Q: The target is an OB-fold protein from Klebsiella, with this sequence: LRMNMMISYQELVRTFPSSLSEFSAQEIFDAYSANTVAADKQFKGKWLIISGKVGDINTDITNSAYVAFSVDDSFNSPQASFIESEEDKLANLRQGQYVKAICIGNGDIAKTPMLKNCTLVE

The starting minibinder is: ESEVKRRVKRIFNQLFMSVFYAKSKKDAKRAVENAAREIEAVIKAGIDELGGDFSVEEVYKLLKRIYDSL

In silico complex, binder last:
Amino acid sequence: LRMNMMISYQELVRTFPSSLSEFSAQEIFDAYSANTVAADKQFKGKWLIISGKVGDINTDITNSAYVAFSVDDSFNSPQASFIESEEDKLANLRQGQYVKAICIGNGDIAKTPMLKNCTLVE
Amino acid sequence: ESEVKRRVKRIFNQLFMSVFYAKSKKDAKRAVENAAREIEAVIKAGIDELGGDFSVEEVYKLLKRIYDSL
Repeated sequence: LRMNMMISYQELVRTFPSSLSEFSAQEIFDAYSANTVAADKQFKGKWLIISGKVGDINTDITNSAYVAFSVDDSFNSPQASFIESEEDKLANLRQGQYVKAICIGNGDIAKTPMLKNCTLVE
Repeated sequence: ESEVKRRVKRIFNQLFMSVFYAKSKKDAKRAVENAAREIEAVIKAGIDELGGDFSVEEVYKLLKRIYDSL
């Protein structure tokens, strides 16, 4: 039997981005700082758009490309892990550049928001 | 923002990703220990460049919180 091809959730989300809630990296950071249980209910496992300034980009050190978003004077910036096909786009980003990404919330490490399966919107 | 603070932030970013993808708790704890050594070296080398915007206490607290969360 041939299984029906399911549209990947990420492809569906990219097709209809106006239906996603958008949060700044600062808003997500603040939510986790205030109450990780409440923040998980709001973000964890949810597709969302995260926006903010790029604080750090790494495409070469791990098996995944990531962007760390700038937030106010904090060492625990939100971390967004990108899918492999987005690596070339990440290589063109610069610190301080404003970006939007479609991601899945993935909880926190020590109140630091983690996001996964990210793709760039702009 | 001071160069020391920028370098320490980068080490933390790499640490969060190492912990996120770690295959075991032992590997994640080792990543924290390695990051702590790197951060201490950066702070030592830049001790004269620490600005008022740099808190060694906050750095230590964050390392401990990450370690204790594993």

A: All structures and binding effects discussed here are inferred by computation, not measured.

Q: How does the K5L+K9V variant bind the target compared with the starting design?

A: It is predicted to bind far more weakly. Both lysines, on the binder's first helix, originally rest against target F75. The variant has no reliable placement on the target, so contacts cannot show which substitution does the harm.

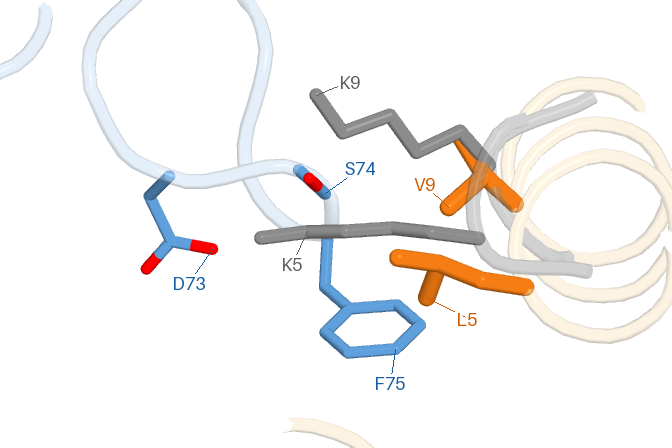
K5L+K9V is shown near target D73, S74 and F75, with old side chains gray, new ones orange and target residues blue. Each close-up shows one of several predicted models, with close polar atoms joined by dashes; only those that persist from model to model count as bonds in the text.

Q: True or false: relative to the starting design, V8L+K9R+F16L would favor binding.

A: False; it is expected to disfavor binding. Binder L8 and R9 still meet target F75, and R9 adds a hydrogen bond to the target's S74 backbone. However, the smaller L16 loses target N76, and binder N13 loses target A68. Reduced packing may be the cost, though no substitution is isolated.

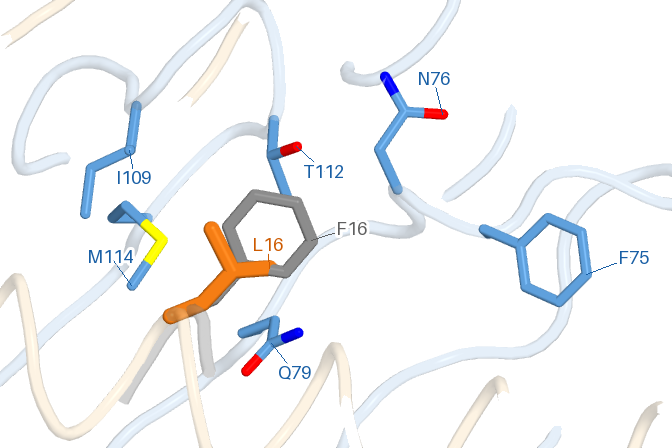
F16L is shown with target N76, Q79, I109 and T112.

Q: What does F12I do to the binder's affinity?

A: It raises predicted affinity, making this variant the current lead. Either side chain at this first-helix position lies against target F75. Elsewhere, binder K5 gains a hydrogen bond to target S74, and binder F20 and I66 reach target K116 and I109, while contacts with target A68 and N76 are lost from binder N13 and F16. The benefit may come from the interface settling differently.

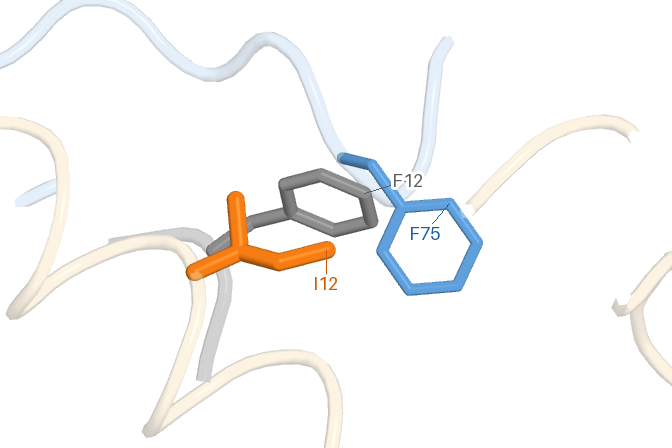
F12I is shown beside target F75.

Q: How does K9R+F16R+Y21N compare with the current lead?

A: It is modelled to bind more tightly, and all three substitutions carry forward. Binder R16 keeps phenylalanine's packing against target Q79, I109, T112 and M114, and adds hydrogen bonds to N76, Q79, T112 and the F75 backbone. Arginine's hydrocarbon stem and polar tip seem suited to this mixed surface, although this step alone cannot assign credit. Binder R9 adds contact with target S74, while N21 gives up tyrosine's hydrogen bond to target S81 and only grazes N63 and S64.

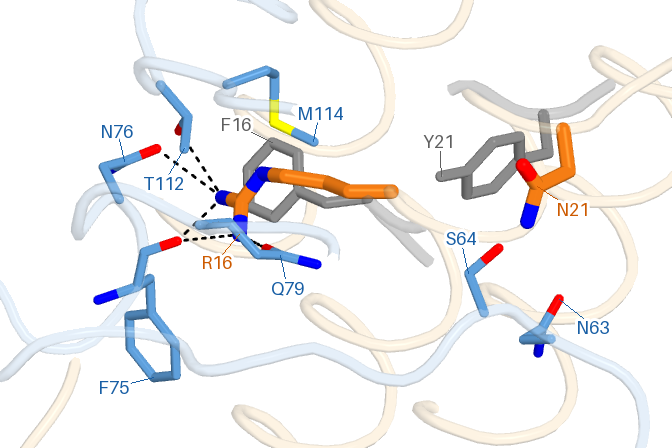
F16R+Y21N is shown with target N63, S64, F75, N76, Q79 and T112.

Q: True or false: R16S+V19Y would favor binding over the current lead.

A: False; it is predicted to disfavor binding heavily, and no dependable bound structure emerges. Serine is probably too short to replace binder R16's hydrogen bonds, and tyrosine might crowd the spot where binder V19 meets target I109.

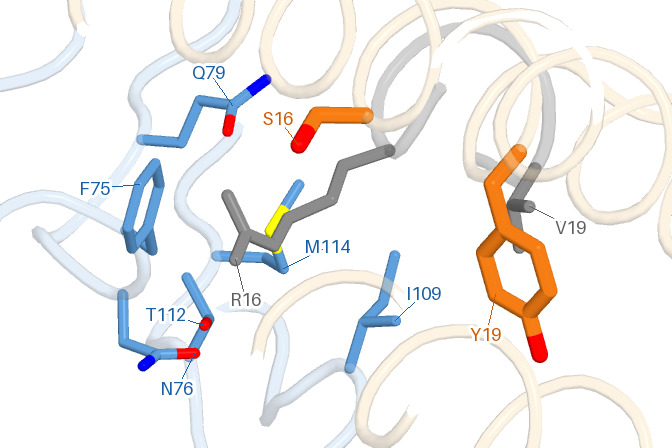
R16S+V19Y is overlaid on the earlier design's pose, near target Q79, I109 and T112.

Q: What does N13G do to affinity?

A: It lowers computed affinity. Binder N13, on the first helix, hydrogen-bonds to target D56 and leans on Y66. Glycine retains only the backbone hydrogen bond to target Q79. New hydrogen bonds form elsewhere, and the salt bridge to target D56 passes from binder R10 to R9, but these apparently do not compensate. Glycine may also loosen the helix.

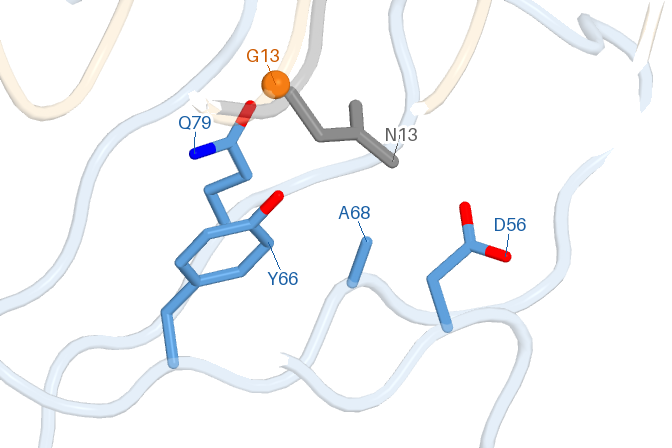
N13G is shown with target D56, Y66, A68 and Q79.

Q: Describe how the I12F+F20I variant binds compared with the current lead.

A: It is expected to bind more tightly and becomes the current lead. The restored binder F12 still sits against target F75. Farther along the helix, I20 trades phenylalanine's contact with target K116 for I109 and M114, plausibly a better hydrophobic match, though the two substitutions are not separated. Binder R16 meanwhile loses its hydrogen bond to target N76 and its packing against Q79.

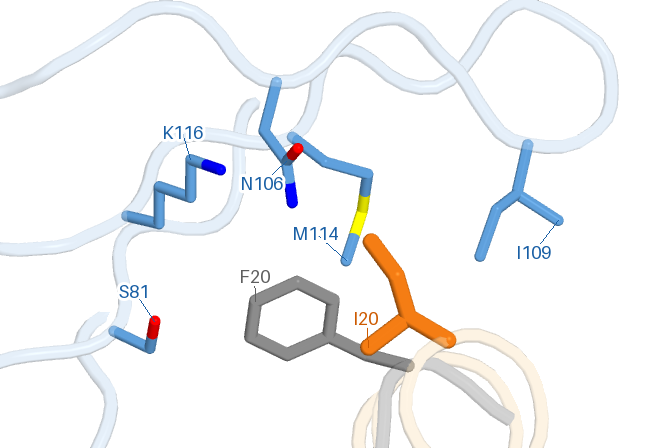
F20I is shown with target I109, M114 and K116.

Q: True or false: Q14I+R16V+I66F would favor binding.

A: False; modelled binding is far weaker. In the current lead, binder Q14 only brushes target N58 and Y66, R16 anchors a hydrogen-bond network, and I66, on the third helix, meets target I109. Valine's side chain cannot form those bonds, but the variant's placement is too uncertain to establish the cause.

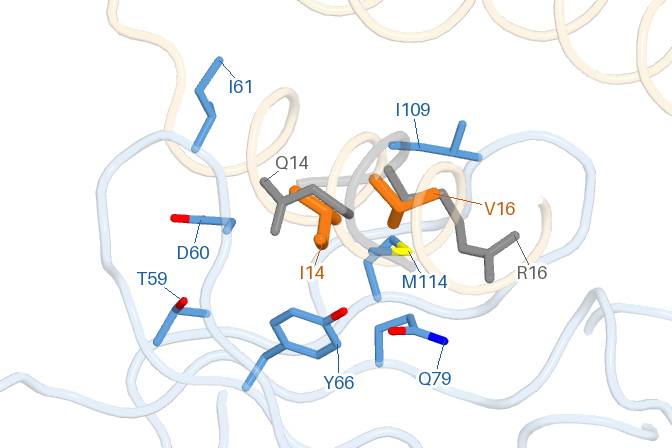
Q14I+R16V is shown near target Y66, Q79, I109 and M114.

Q: What does V19L do to affinity?

A: Nothing meaningful; predicted affinity holds steady, and the current lead keeps V19. Both side chains reach target I109 from the first helix. Binder R16 gains packing against target Q79 while binder I66 loses target I109, so the extra carbon seems to rearrange contacts without net benefit.

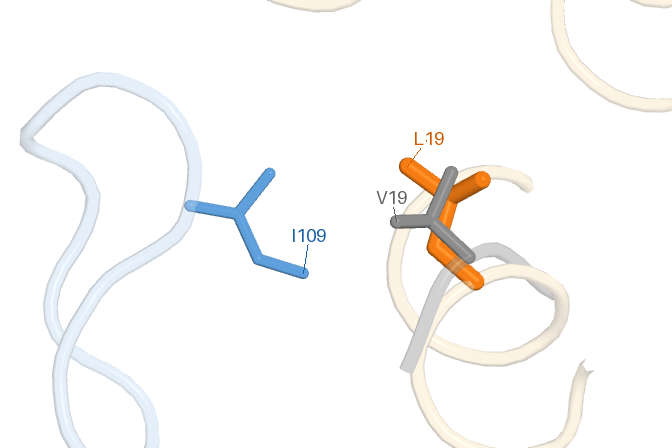
V19L is shown beside target I109.

Q: How does the R16V+R65M variant bind compared with the current lead?

A: Far more weakly, according to the prediction. Binder V16 still touches target I109, T112 and M114, but the hydrogen bonds to Q79, T112 and the F75 backbone disappear, as does binder N13's bond to target D56. On the third helix, M65 settles against target A110, which R65 scarcely reaches. The lost polar contacts probably outweigh that added packing.

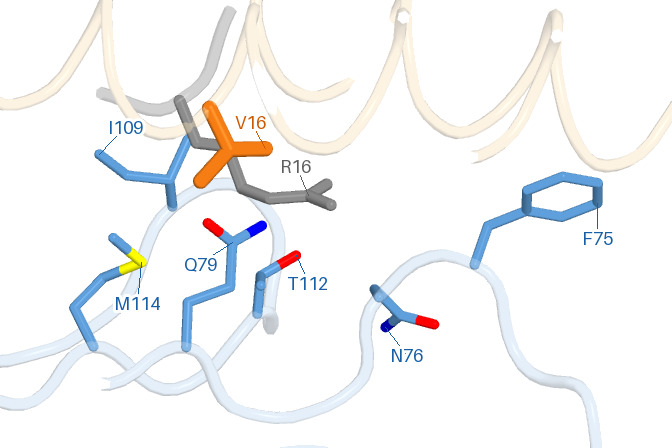
R16V is shown with target F75, Q79, I109, T112 and M114.

Q: True or false: N13M+Q14W+R16I would favor binding.

A: False; it is computed to disfavor binding strongly. Three polar side chains on the binder's first helix turn hydrophobic, removing groups that hydrogen-bond to target D56, F75, Q79 and T112. That loss is a plausible cause, but there is no trustworthy arrangement from which to read new contacts.

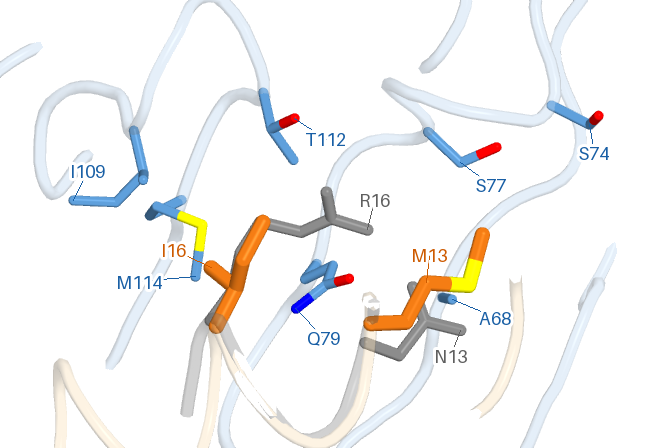
N13M+R16I is shown near target A68, Q79, I109 and T112.

Q: What does N13D+M17L+F54N do to affinity?

A: It lowers expected affinity. Binder D13 puts a negative charge beside target D56, replacing a hydrogen bond with likely repulsion. One helical turn away, L17 keeps target Y66 but exchanges S81 for D60 and M114. In the binder's loop, N54 loses phenylalanine's hold on target F75. Any of these could contribute.

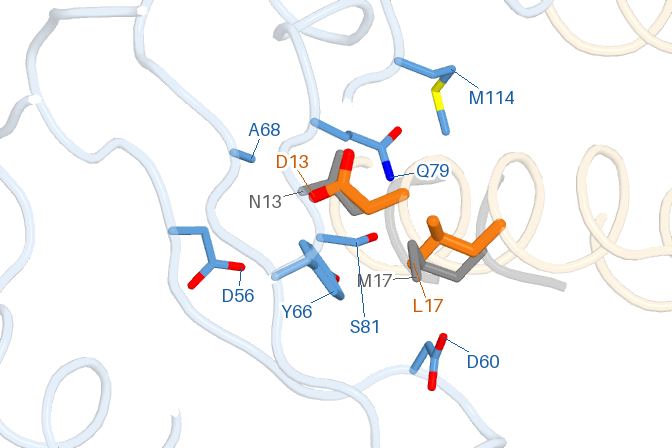
N13D+M17L is shown with target D56, D60, Y66, S81 and M114.

Q: Describe how the F12L variant binds.

A: It is predicted to bind about as well as the current lead, which retains F12. Leucine also lies against target F75, and binder R16 regains its hydrogen bond to target N76. Binder position 12 apparently does not need an aromatic ring.

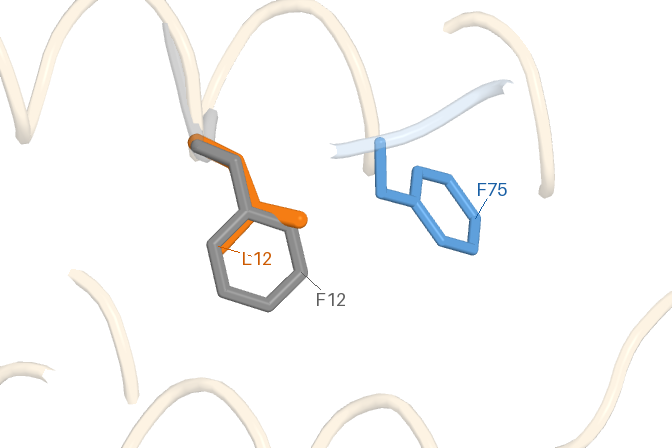
F12L is shown beside target F75.

Q: True or false: R16L+R65Y would favor binding.

A: False; modelled binding falls sharply. Binder L16 fits against target Q79, I109, T112 and M114, and Y65 makes fuller contact with target A110. Yet R16's hydrogen bonds vanish, along with those from binder K5 and N13 to target S74 and D56. Again, hydrophobic contact seems a poor replacement.

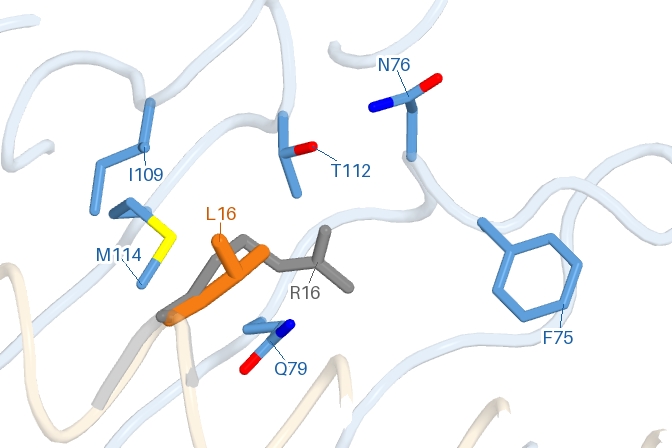
R16L is shown with target F75, Q79, I109, T112 and M114.

Q: What does R16F alone do to affinity?

A: It greatly lowers predicted affinity, so R16 stays. Phenylalanine covers target Q79, I109, T112 and M114 but makes none of arginine's hydrogen bonds. This step isolates binder position 16, giving the clearest support for the inference that the site needs polar bonding as well as bulk.

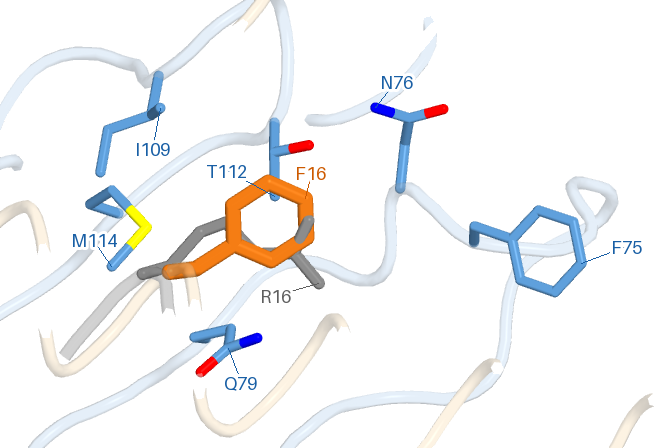
R16F is shown with target F75, Q79, I109, T112 and M114.

Q: How does R16Y+M17I+N21S compare with the current lead?

A: It is expected to bind far more weakly, with no credible docked position. Tyrosine probably cannot reproduce binder R16's bonding, and isoleucine may disturb the fit of binder M17 against target Y66 and S81. Binder N21 has no stable contact to lose. The individual effects remain unresolved.

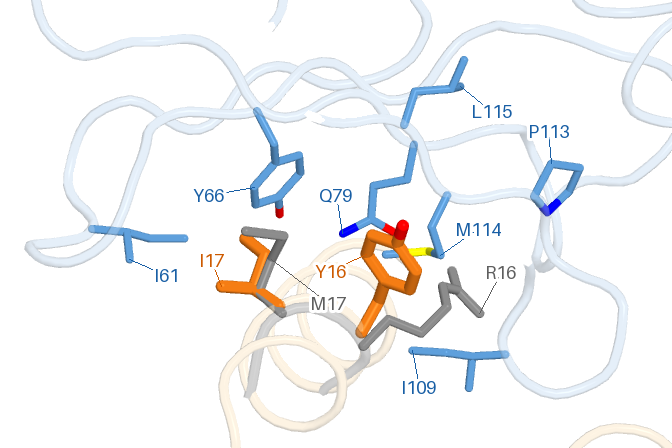
R16Y+M17I is overlaid on the earlier design's pose, near target Y66, Q79, I109 and M114.

Q: Which design comes out best overall?

A: The one carrying K9R+F16R+F20I+Y21N, with position 12 back at phenylalanine. It has a confidently modelled interface and is predicted to bind far better than the starting design. Its sequence is: ESEVKRRVRRIFNQLRMSVINAKSKKDAKRAVENAAREIEAVIKAGIDELGGDFSVEEVYKLLKRIYDSL

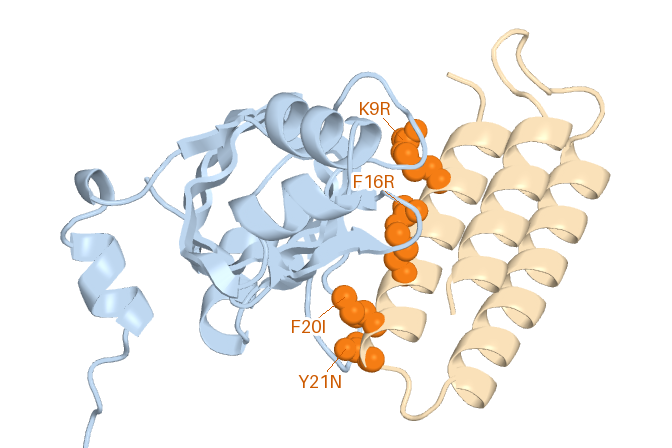
The whole complex shows the target in pale blue and the binder in pale orange, with side chains that differ from the start as orange spheres.

Q: What does this target want from a binder?

A: Above all, the predictions favor arginine at binder position 16, lying along target I109, T112 and M114 while hydrogen-bonding to Q79, T112 and the F75 backbone. They also favor keeping binder N13 as a neutral hydrogen-bond partner for target D56, which also forms a salt bridge with binder R10.

Around this polar center, the favored design relies on packing. Binder V8, F12, F54 and V59, together with K5 and R9, surround target F75, and leucine serves about equally well at position 12. Binder M17 meets target Y66 and S81, while the aliphatic binder residues V19, I20 and I66 gather around target I109, with leucine tolerated at position 19.

The predictions argue against replacing binder R16 with small, aliphatic or aromatic residues, and against glycine at position 13. From combined substitutions only, they also discourage aspartate at position 13 and making positions 5 and 9 hydrophobic together.